# Reading the interface of a minibinder for phosphoribosyl-AMP cyclohydrolase

Target, phosphoribosyl-AMP cyclohydrolase: MSFPELKFDEKGLIPAVIQEIDTKEVLMVAYMDNEALKRTIESGFTHFWSRSRRTYWKKGETSGNVQEVKEIYYDCDADTLLIMVKQHGKGACHTGNRTCFFRKIEIMRVS

Starting minibinder, 70 residues: RPMSLKESARRNFRVARQAIREYEAYVEANGGGPMKVGGYKPAPDDPGEQIKMAAYIQMKLAEAKAAAEQ

Predicted starting complex, target first:
């Protein structure tokens, strides 16, 4: 799988801006090469290239805070990606031990 | 007046994209990222390069949000 429309830099990398699909908050920015983008598309979860570790990494692989891809865009210069994701985890929504998909009204006790 | 979610998404992307360009230009010119950026706590499995770049981008996003609310 190749992406001839994209303008990777001289090191074969393109920066990706990751936004949460519901809030439009920027969650992070990281770099992808062609293989990282391929893994992202094929798996449905963000994968990046770490310039410092010189390896691929799947965001949230250890923590469970994975980022489920919803939409992928690139800017008009084709040198930056926008990836809209559903951000999972944060000890709330996907633990195997607890129900956490809704918010309950909390009574805050302040003494 | 409050921005719509579509307007927020466009502003956020534009600000982040420009912040990336500024960060990388600074690194190229100075041999390292800016040291005086706001706090950022990376996730435990994130690479170390995320610390300075993410802090810079978050600072620029916060600045843009504050300016839009004035």
């Amino acid at each position: 799988m190749s992406f001839p429309e994209l303008k990777f830099d001289e090191k074969g990398l393109i920066p990706a801006v990751i936004q949460e699909i519901d809030t439009k908050e920027v969650l992070m920015v990281a770099y992808m090469d062609n293989e990282a983008l391929k893994r992202t598309i094929e798996s449905g979860f963000t994968h990046f290239w770490s310039r410092s570790r010189r390896t691929y990494w799947k965001k949230g692989e250890t923590s469970g805070n994975v980022q489920e891809v919803k939409e992928i865009y690139y800017d008009c210069d084709a040198d930056t990606l926008l990836i809209m994701v559903k951000q999972h985890g944060k000890g709330a929504c996907h633990t195997g031990n607890r129900t956490c998909f809704f918010r309950k009204i909390e009574i805050m006790r302040v003494s | 007046r409050p921005m719509s979610l579509k307007e927020s998404a466009r502003r956020n992307f534009r600000v982040a994209r420009q912040a990336i360009r500024e960060y990388e230009a600074y690194v190229e010119a100075n041999g390292g990222g800016p040291m005086k950026v706001g706090g950022y706590k990376p996730a435990p499995d994130d690479p170390g390069e995320q610390i300075k770049m993410a802090a810079y981008i978050q600072m620029k996003l916060a600045e843009a949000k504050a300016a839009a609310e004035q």

The site on the target had a nonpolar middle, including Val17, Val29 and Leu82. On one side lay an acidic cluster of Asp75, Asp77 and Asp79, and on the other a polar, largely basic rim running from Ser50 to Asn65. The binder laid its first helix across the middle and the acidic cluster, brought a loop against the rim, and ran its second helix from the rim back over the middle.

All structures and outcomes here were computed, with no measurement of affinity behind them. Each mutant was made from, and compared with, the best design so far, called the template.

## The acidic cluster and the start of the second helix

The first mutant changed the binder's arginine 17 to glutamate and came out far behind in the prediction. Arg17, on the first helix, had formed salt bridges with the target's Asp75, Asp77 and Asp79. The mutant could not be placed reliably on the target, so its contacts were unknown, but a carboxylate facing three others would probably have turned attraction into repulsion. The starting design remained the template.

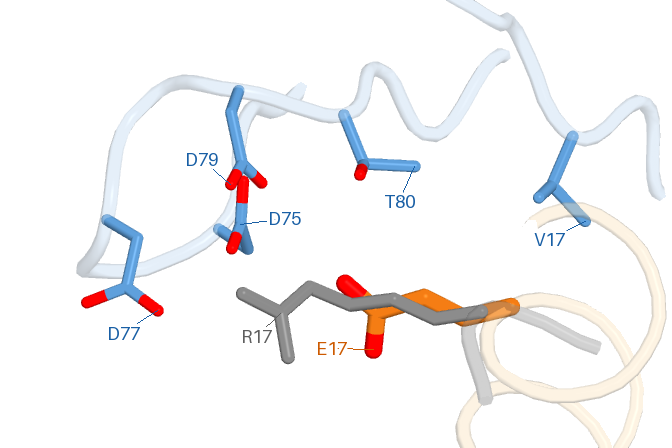
Arginine 17 to glutamate, overlaid on the earlier design's pose, with the old side chain gray, the new one orange and target residues, including Asp75, Asp77 and Asp79, blue. Only one of the repeated predictions is pictured each time, with dashes for its possible hydrogen bonds; a bond that most other predictions lack is treated as absent in the text.

Changing glycine 48 to proline gave a design that was superior by the score, and it became the template. At the start of the binder's second helix, Gly48 had only grazed the target's Ser52, and Pro48 grazed both Ser52 and Arg53. The binder's Asp45 and Glu49 even lost some contacts, so the interface did not explain the gain. Proline restricts the backbone and often suits the first turn of a helix, so it may have steadied this junction.

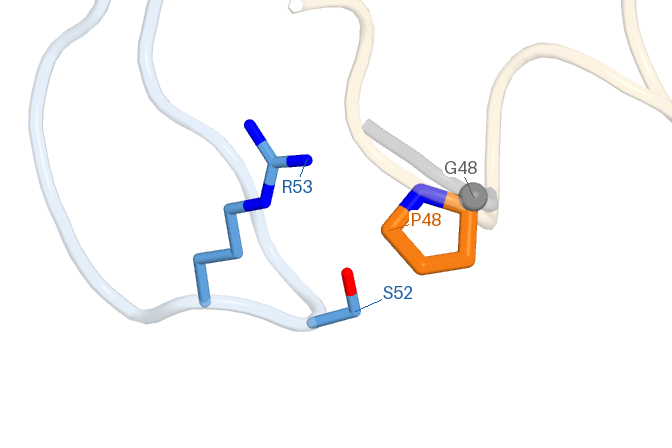
Glycine 48 to proline, beside the target's Ser52 and Arg53.

With arginine 17 changed to lysine, the prediction was about level, and the template stayed. Lys17 kept the salt bridges to all three target aspartates and still rested against the target's Thr80. Set beside the glutamate mutant, this suggested that positive charge mattered more here than the shape of the group carrying it.

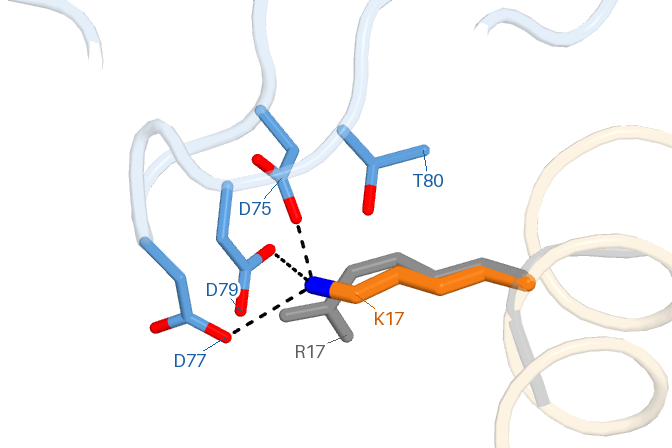
Arginine 17 to lysine, with the target's Asp75, Asp77, Asp79 and Thr80.

## The two helices and the loop between them

The next mutant combined leucine 5 to phenylalanine, phenylalanine 13 to leucine and glutamate 49 to arginine. It was far inferior by the score and was dropped. In the template, Leu5 had leaned on the target's Lys24, Phe13 had nestled against the target's Val17, Asp75, Thr80 and Leu82, and Glu49 had hydrogen-bonded to the target's Ser50, Ser52 and Arg51 backbone. No dependable binding position emerged for the mutant. Leucine may have underfilled the space left by the ring, or arginine may have been repelled by the basic rim, but the three changes could not be separated.

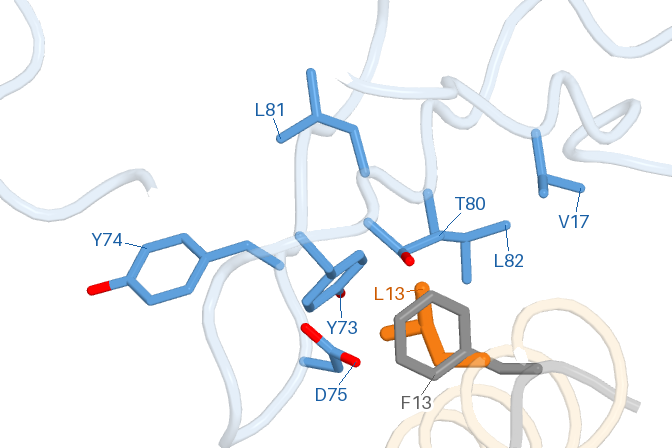
Phenylalanine 13 to leucine, among target residues including Val17, Asp75, Thr80 and Leu82.

Alanine 43 to aspartate, paired with alanine 54 to asparagine, came out ahead in the prediction, and both were carried forward. In the binder's loop, Ala43 had only brushed the target's Lys59, whereas Asp43 lay against it and hydrogen-bonded to the target's Ser63 and Asn65. On the second helix, Ala54 had lacked a lasting partner, whereas Asn54 met the target's Met28 and Val29 and hydrogen-bonded to the latter's backbone. The binder's Tyr40 also gained contacts with the target's Met28 and Lys59. Each change replaced a methyl group with a longer polar side chain that found a partner, so either or both could have helped.

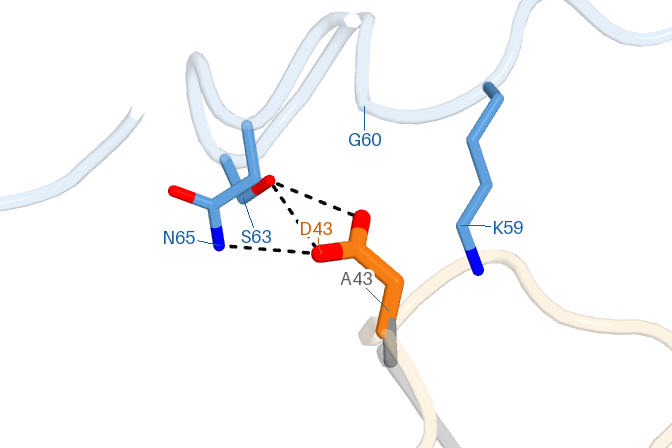
Alanine 43 to aspartate, with the target's Lys59, Gly60, Ser63 and Asn65.

## The face of the first helix

Arginine 17 to lysine, together with proline 42 to alanine, left the score essentially unchanged, and neither was kept. The binder's Lys17 preserved the salt bridges, though not the hydrogen bond that Arg17 now made to the target's Thr80. Loop position 42 had no persistent contact as either residue, consistent with the lack of effect.

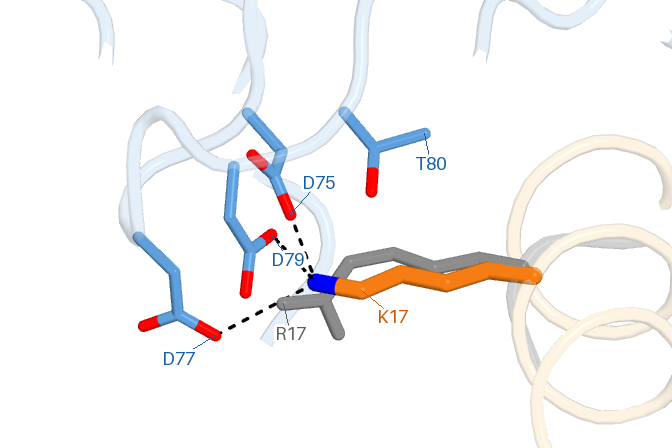
Arginine 17 to lysine, near the target's Thr80 and aspartates 75, 77 and 79.

A mutant carrying alanine 9 to threonine and alanine 16 to tyrosine fell far behind in the prediction and was set aside. Both alanines had faced the target from the first helix. Ala9 had touched the target's Lys24 and made a backbone hydrogen bond to its Gln19, while Ala16 had sat against its Val17. The mutant's placement was too uncertain to read. An alanine already in contact often leaves little spare room, so crowding by either larger residue was a plausible cause.

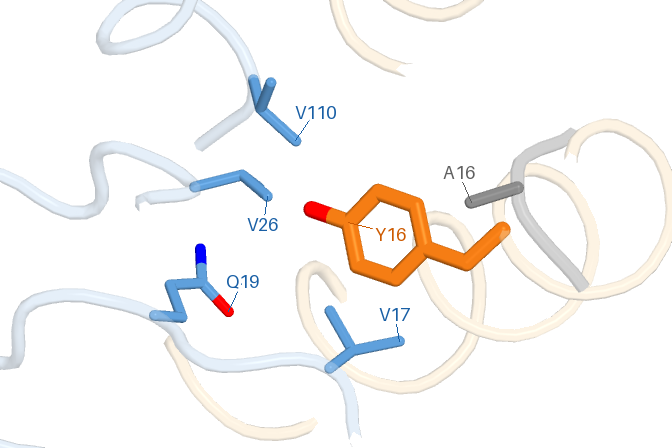
Alanine 16 to tyrosine, with the target's Val17, Gln19, Val26 and Val110.

Arginine 17 to methionine, with tyrosine 40 to lysine, was inferior by the score, so the template stood. The binder's Met17 still lay against the target's Asp75 and Thr80 but, being neutral, made no salt bridges. In the loop, Lys40 lost the tyrosine's contacts with the target's Met28 and Lys59, and the binder's Gln50 lost its hydrogen bond to the target's Val29 backbone. The result fitted a preference for positive charge at position 17, although the loop change may have contributed.

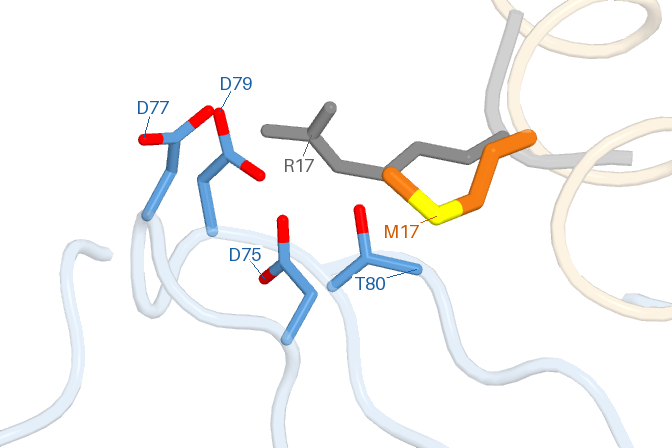
Arginine 17 to methionine, with the target's Asp75, Asp77, Asp79 and Thr80.

Three changes came next: phenylalanine 13 to tyrosine, glutamate 24 to methionine and lysine 65 to histidine. The prediction put this mutant far behind, and it was discarded. The binder's Tyr13 kept the same neighbors but brought a hydroxyl into partly nonpolar surroundings. Its Met24 still touched the target's Tyr31 and Arg51, without the hydrogen bond and salt bridge that glutamate had made to them. Position 65 had no steady contact either way, while the binder's Tyr40 and Met53 lost contacts. The missing polar bonds and the cost of burying a hydroxyl were both possible explanations.

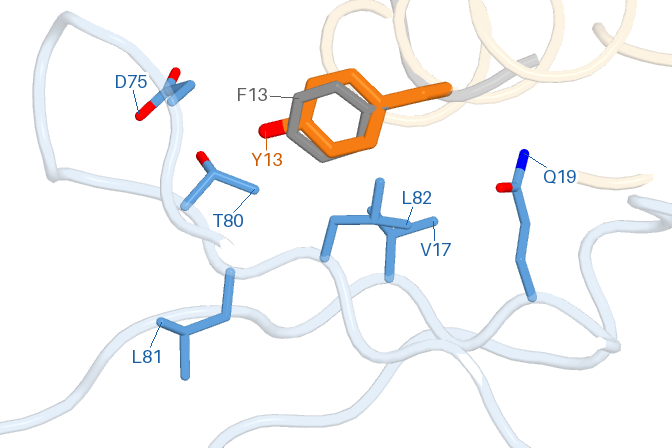
Phenylalanine 13 to tyrosine, among target residues including Val17, Asp75, Thr80 and Leu82.

Arginine 17 to lysine, made alone on this template, roughly tied with it by the score and was not retained. The salt bridges to the target's aspartates again survived. The binder's Met53 and Ile57 lost contact with the target's Val29, at no evident cost.

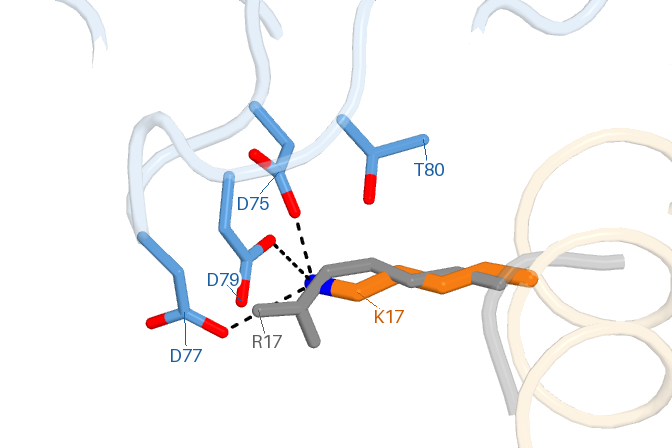
Arginine 17 to lysine, shown against the target's Asp75, Asp77, Asp79 and Thr80.

## Along the second helix

Combining arginine 17 to lysine, proline 47 to aspartate and glutamate 49 to isoleucine made little difference to the prediction, and the template was unchanged. The binder's Lys17 behaved as before. Its Pro47 had rested on the target's Ser50, Arg53 and Trp57; Asp47 gave up the Arg53 contact but hydrogen-bonded to the target's Ser52 and Arg51 backbone. The binder's Ile49 lost glutamate's bond to that same backbone and lay against both of those target residues. The two positions appeared to have traded polar and nonpolar roles, perhaps compensating for each other.

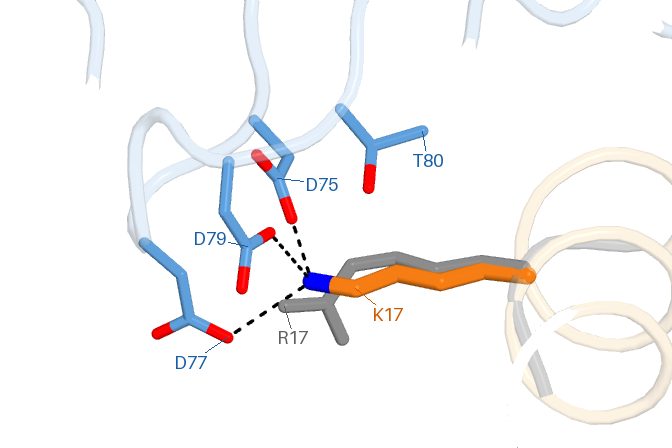
The arginine 17 to lysine change of this triple mutant, with the target's Asp75, Asp77, Asp79 and Thr80.

Changing isoleucine 57 to valine gave a comparable score, and isoleucine stayed. Both branched side chains reached the target's Val29 from the second helix, so the extra carbon seemed to add little.

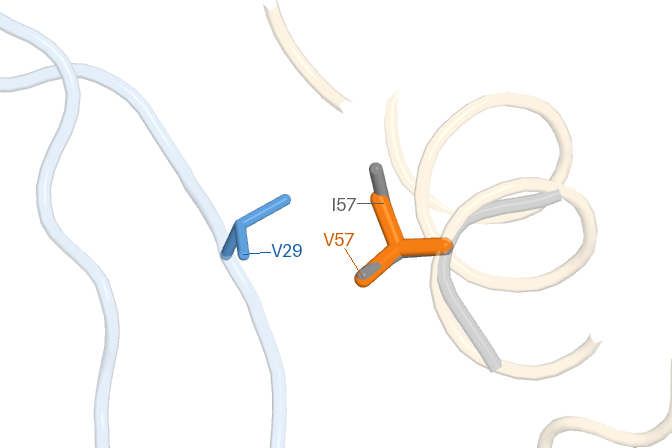
Isoleucine 57 to valine, beside the target's Val29.

## The binder's amino-terminal end and the target's polar rim

The mutant with serine 8 to isoleucine, arginine 17 to lysine and glycine 33 to lysine was superior by the score and became the template. The binder's Ser8 had made no lasting contact, whereas Ile8 lightly touched the target's Thr23 and Lys24. Lys17 held the usual salt bridges, and loop position 33 had no steady partner before or after. The binder's Leu5 and Asp45 gained packing against the target's Thr23 and Thr62, respectively, while its Tyr40 and Gln50 lost contacts. Since Lys17 alone had been neutral, the gain presumably involved one or both of the other changes, though the contacts gave no clear explanation.

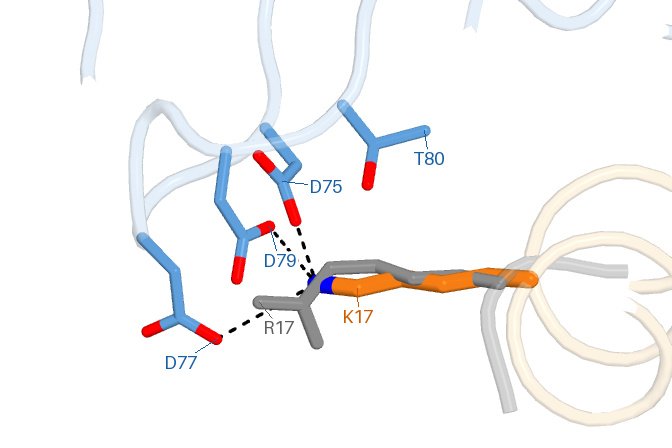
Arginine 17 to lysine, alongside the target's Asp75, Asp77, Asp79 and Thr80.

Asparagine 12 to tryptophan, proline 47 to phenylalanine and lysine 65 to alanine together came out behind in the prediction and were not adopted. The binder's Asn12 had hydrogen-bonded to the target's Lys24 backbone and rested on its Val26, but the bulkier Trp12 only skimmed that surface. Phe47 kept proline's partners, yet the backbones of the binder's Asp45 and Asp46 lost their hydrogen bonds to the target's Arg53 as the loop formed other contacts. Position 65 again had no steady partner. Either the lost asparagine bond or a rearranged loop could have accounted for the decline.

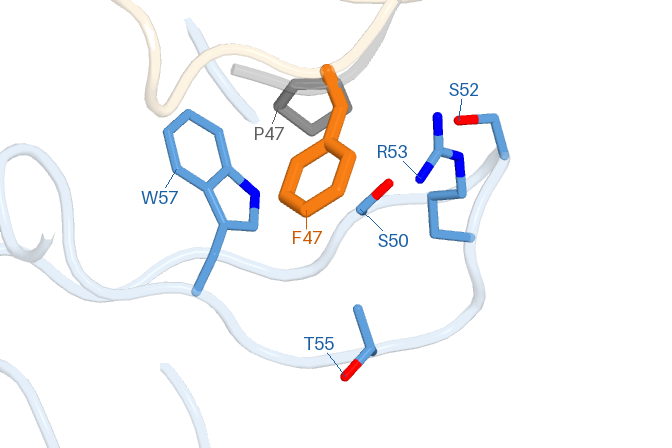
Proline 47 to phenylalanine, with target residues including Ser50, Arg53 and Trp57.

Alanine 9 to aspartate, joined by aspartate 45 to threonine, was inferior by the score, and the template held. The binder's Asp9 still touched the target's Lys24 but lacked the backbone hydrogen bond to its Gln19. In the loop, Thr45 kept its backbone bond to the target's Arg53 and its packing against the target's Thr62, but lost the hydrogen bonds to that threonine's side chain and backbone. Both positions shed polar contacts, so neither could be singled out.

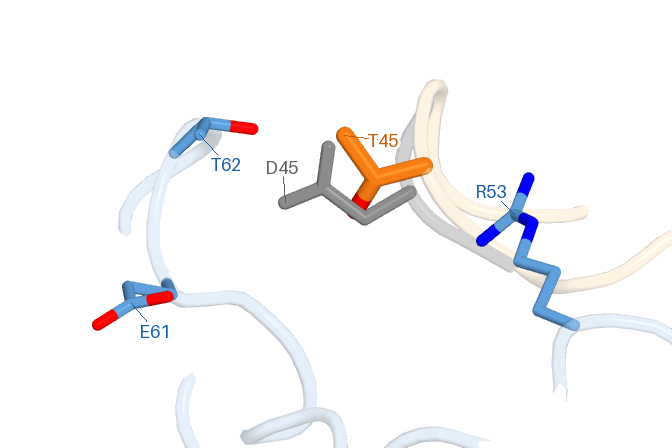
Aspartate 45 to threonine, with the target's Arg53, Glu61 and Thr62.

Arginine 21 to lysine, with glutamate 49 to histidine, came out about even in the prediction and was not kept. In this template, Arg21 only grazed the target's Asp77 and Asp79, so Lys21 gave up little in losing touch with them. The binder's His49 replaced glutamate's hydrogen bonds to the target's Ser50, Arg51 and Ser52 with bonding to Arg51 alone. Position 49 therefore seemed more tolerant than its contacts implied.

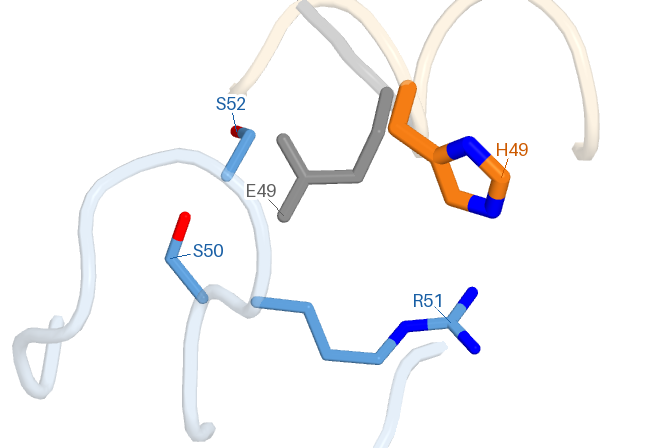
Glutamate 49 to histidine, beside the target's Ser50, Arg51 and Ser52.

## The interface as a whole

The best design carried serine 8 to isoleucine, arginine 17 to lysine, glycine 33 to lysine, alanine 43 to aspartate, glycine 48 to proline and alanine 54 to asparagine. It was far superior to the start by the score, and its interface was predicted with confidence.

Its sequence: RPMSLKEIARRNFRVAKQAIREYEAYVEANGGKPMKVGGYKPDPDDPPEQIKMNAYIQMKLAEAKAAAEQ

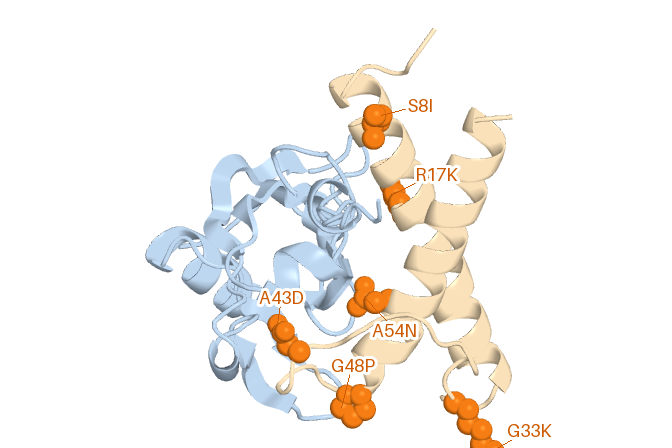
The whole final complex, with the target pale blue, the binder pale orange and the side chains that differ from the start as orange spheres.

On the binder's first helix, the predictions favored a positive residue at position 17, either arginine or lysine, facing the target's acidic cluster. Less directly, they favored keeping Phe13 against the target's Val17 and Leu82, small residues at 9 and 16, Asn12 for its bond to the target's backbone, and Glu24 opposite the target's Tyr31 and Arg51.

At the rim, the favored binder presented an acidic loop of Asp43, Asp45 and Asp46 to the target's Arg53, Lys59 and nearby polar groups, followed by prolines at 47 and 48. Its second helix offered Asn54 to the target's Val29 backbone and a branched nonpolar residue at 57 to the same valine. Position 49 accepted histidine or isoleucine in the combinations tried.

The predictions most clearly disfavored a negative charge at binder position 17. They also went against mutants that removed the charge there, enlarged positions 9, 12 or 16, altered Phe13, replaced Glu24 or Asp45, or put phenylalanine at 47 or arginine at 49. Each of those changes came with others, so its individual cost remained uncertain.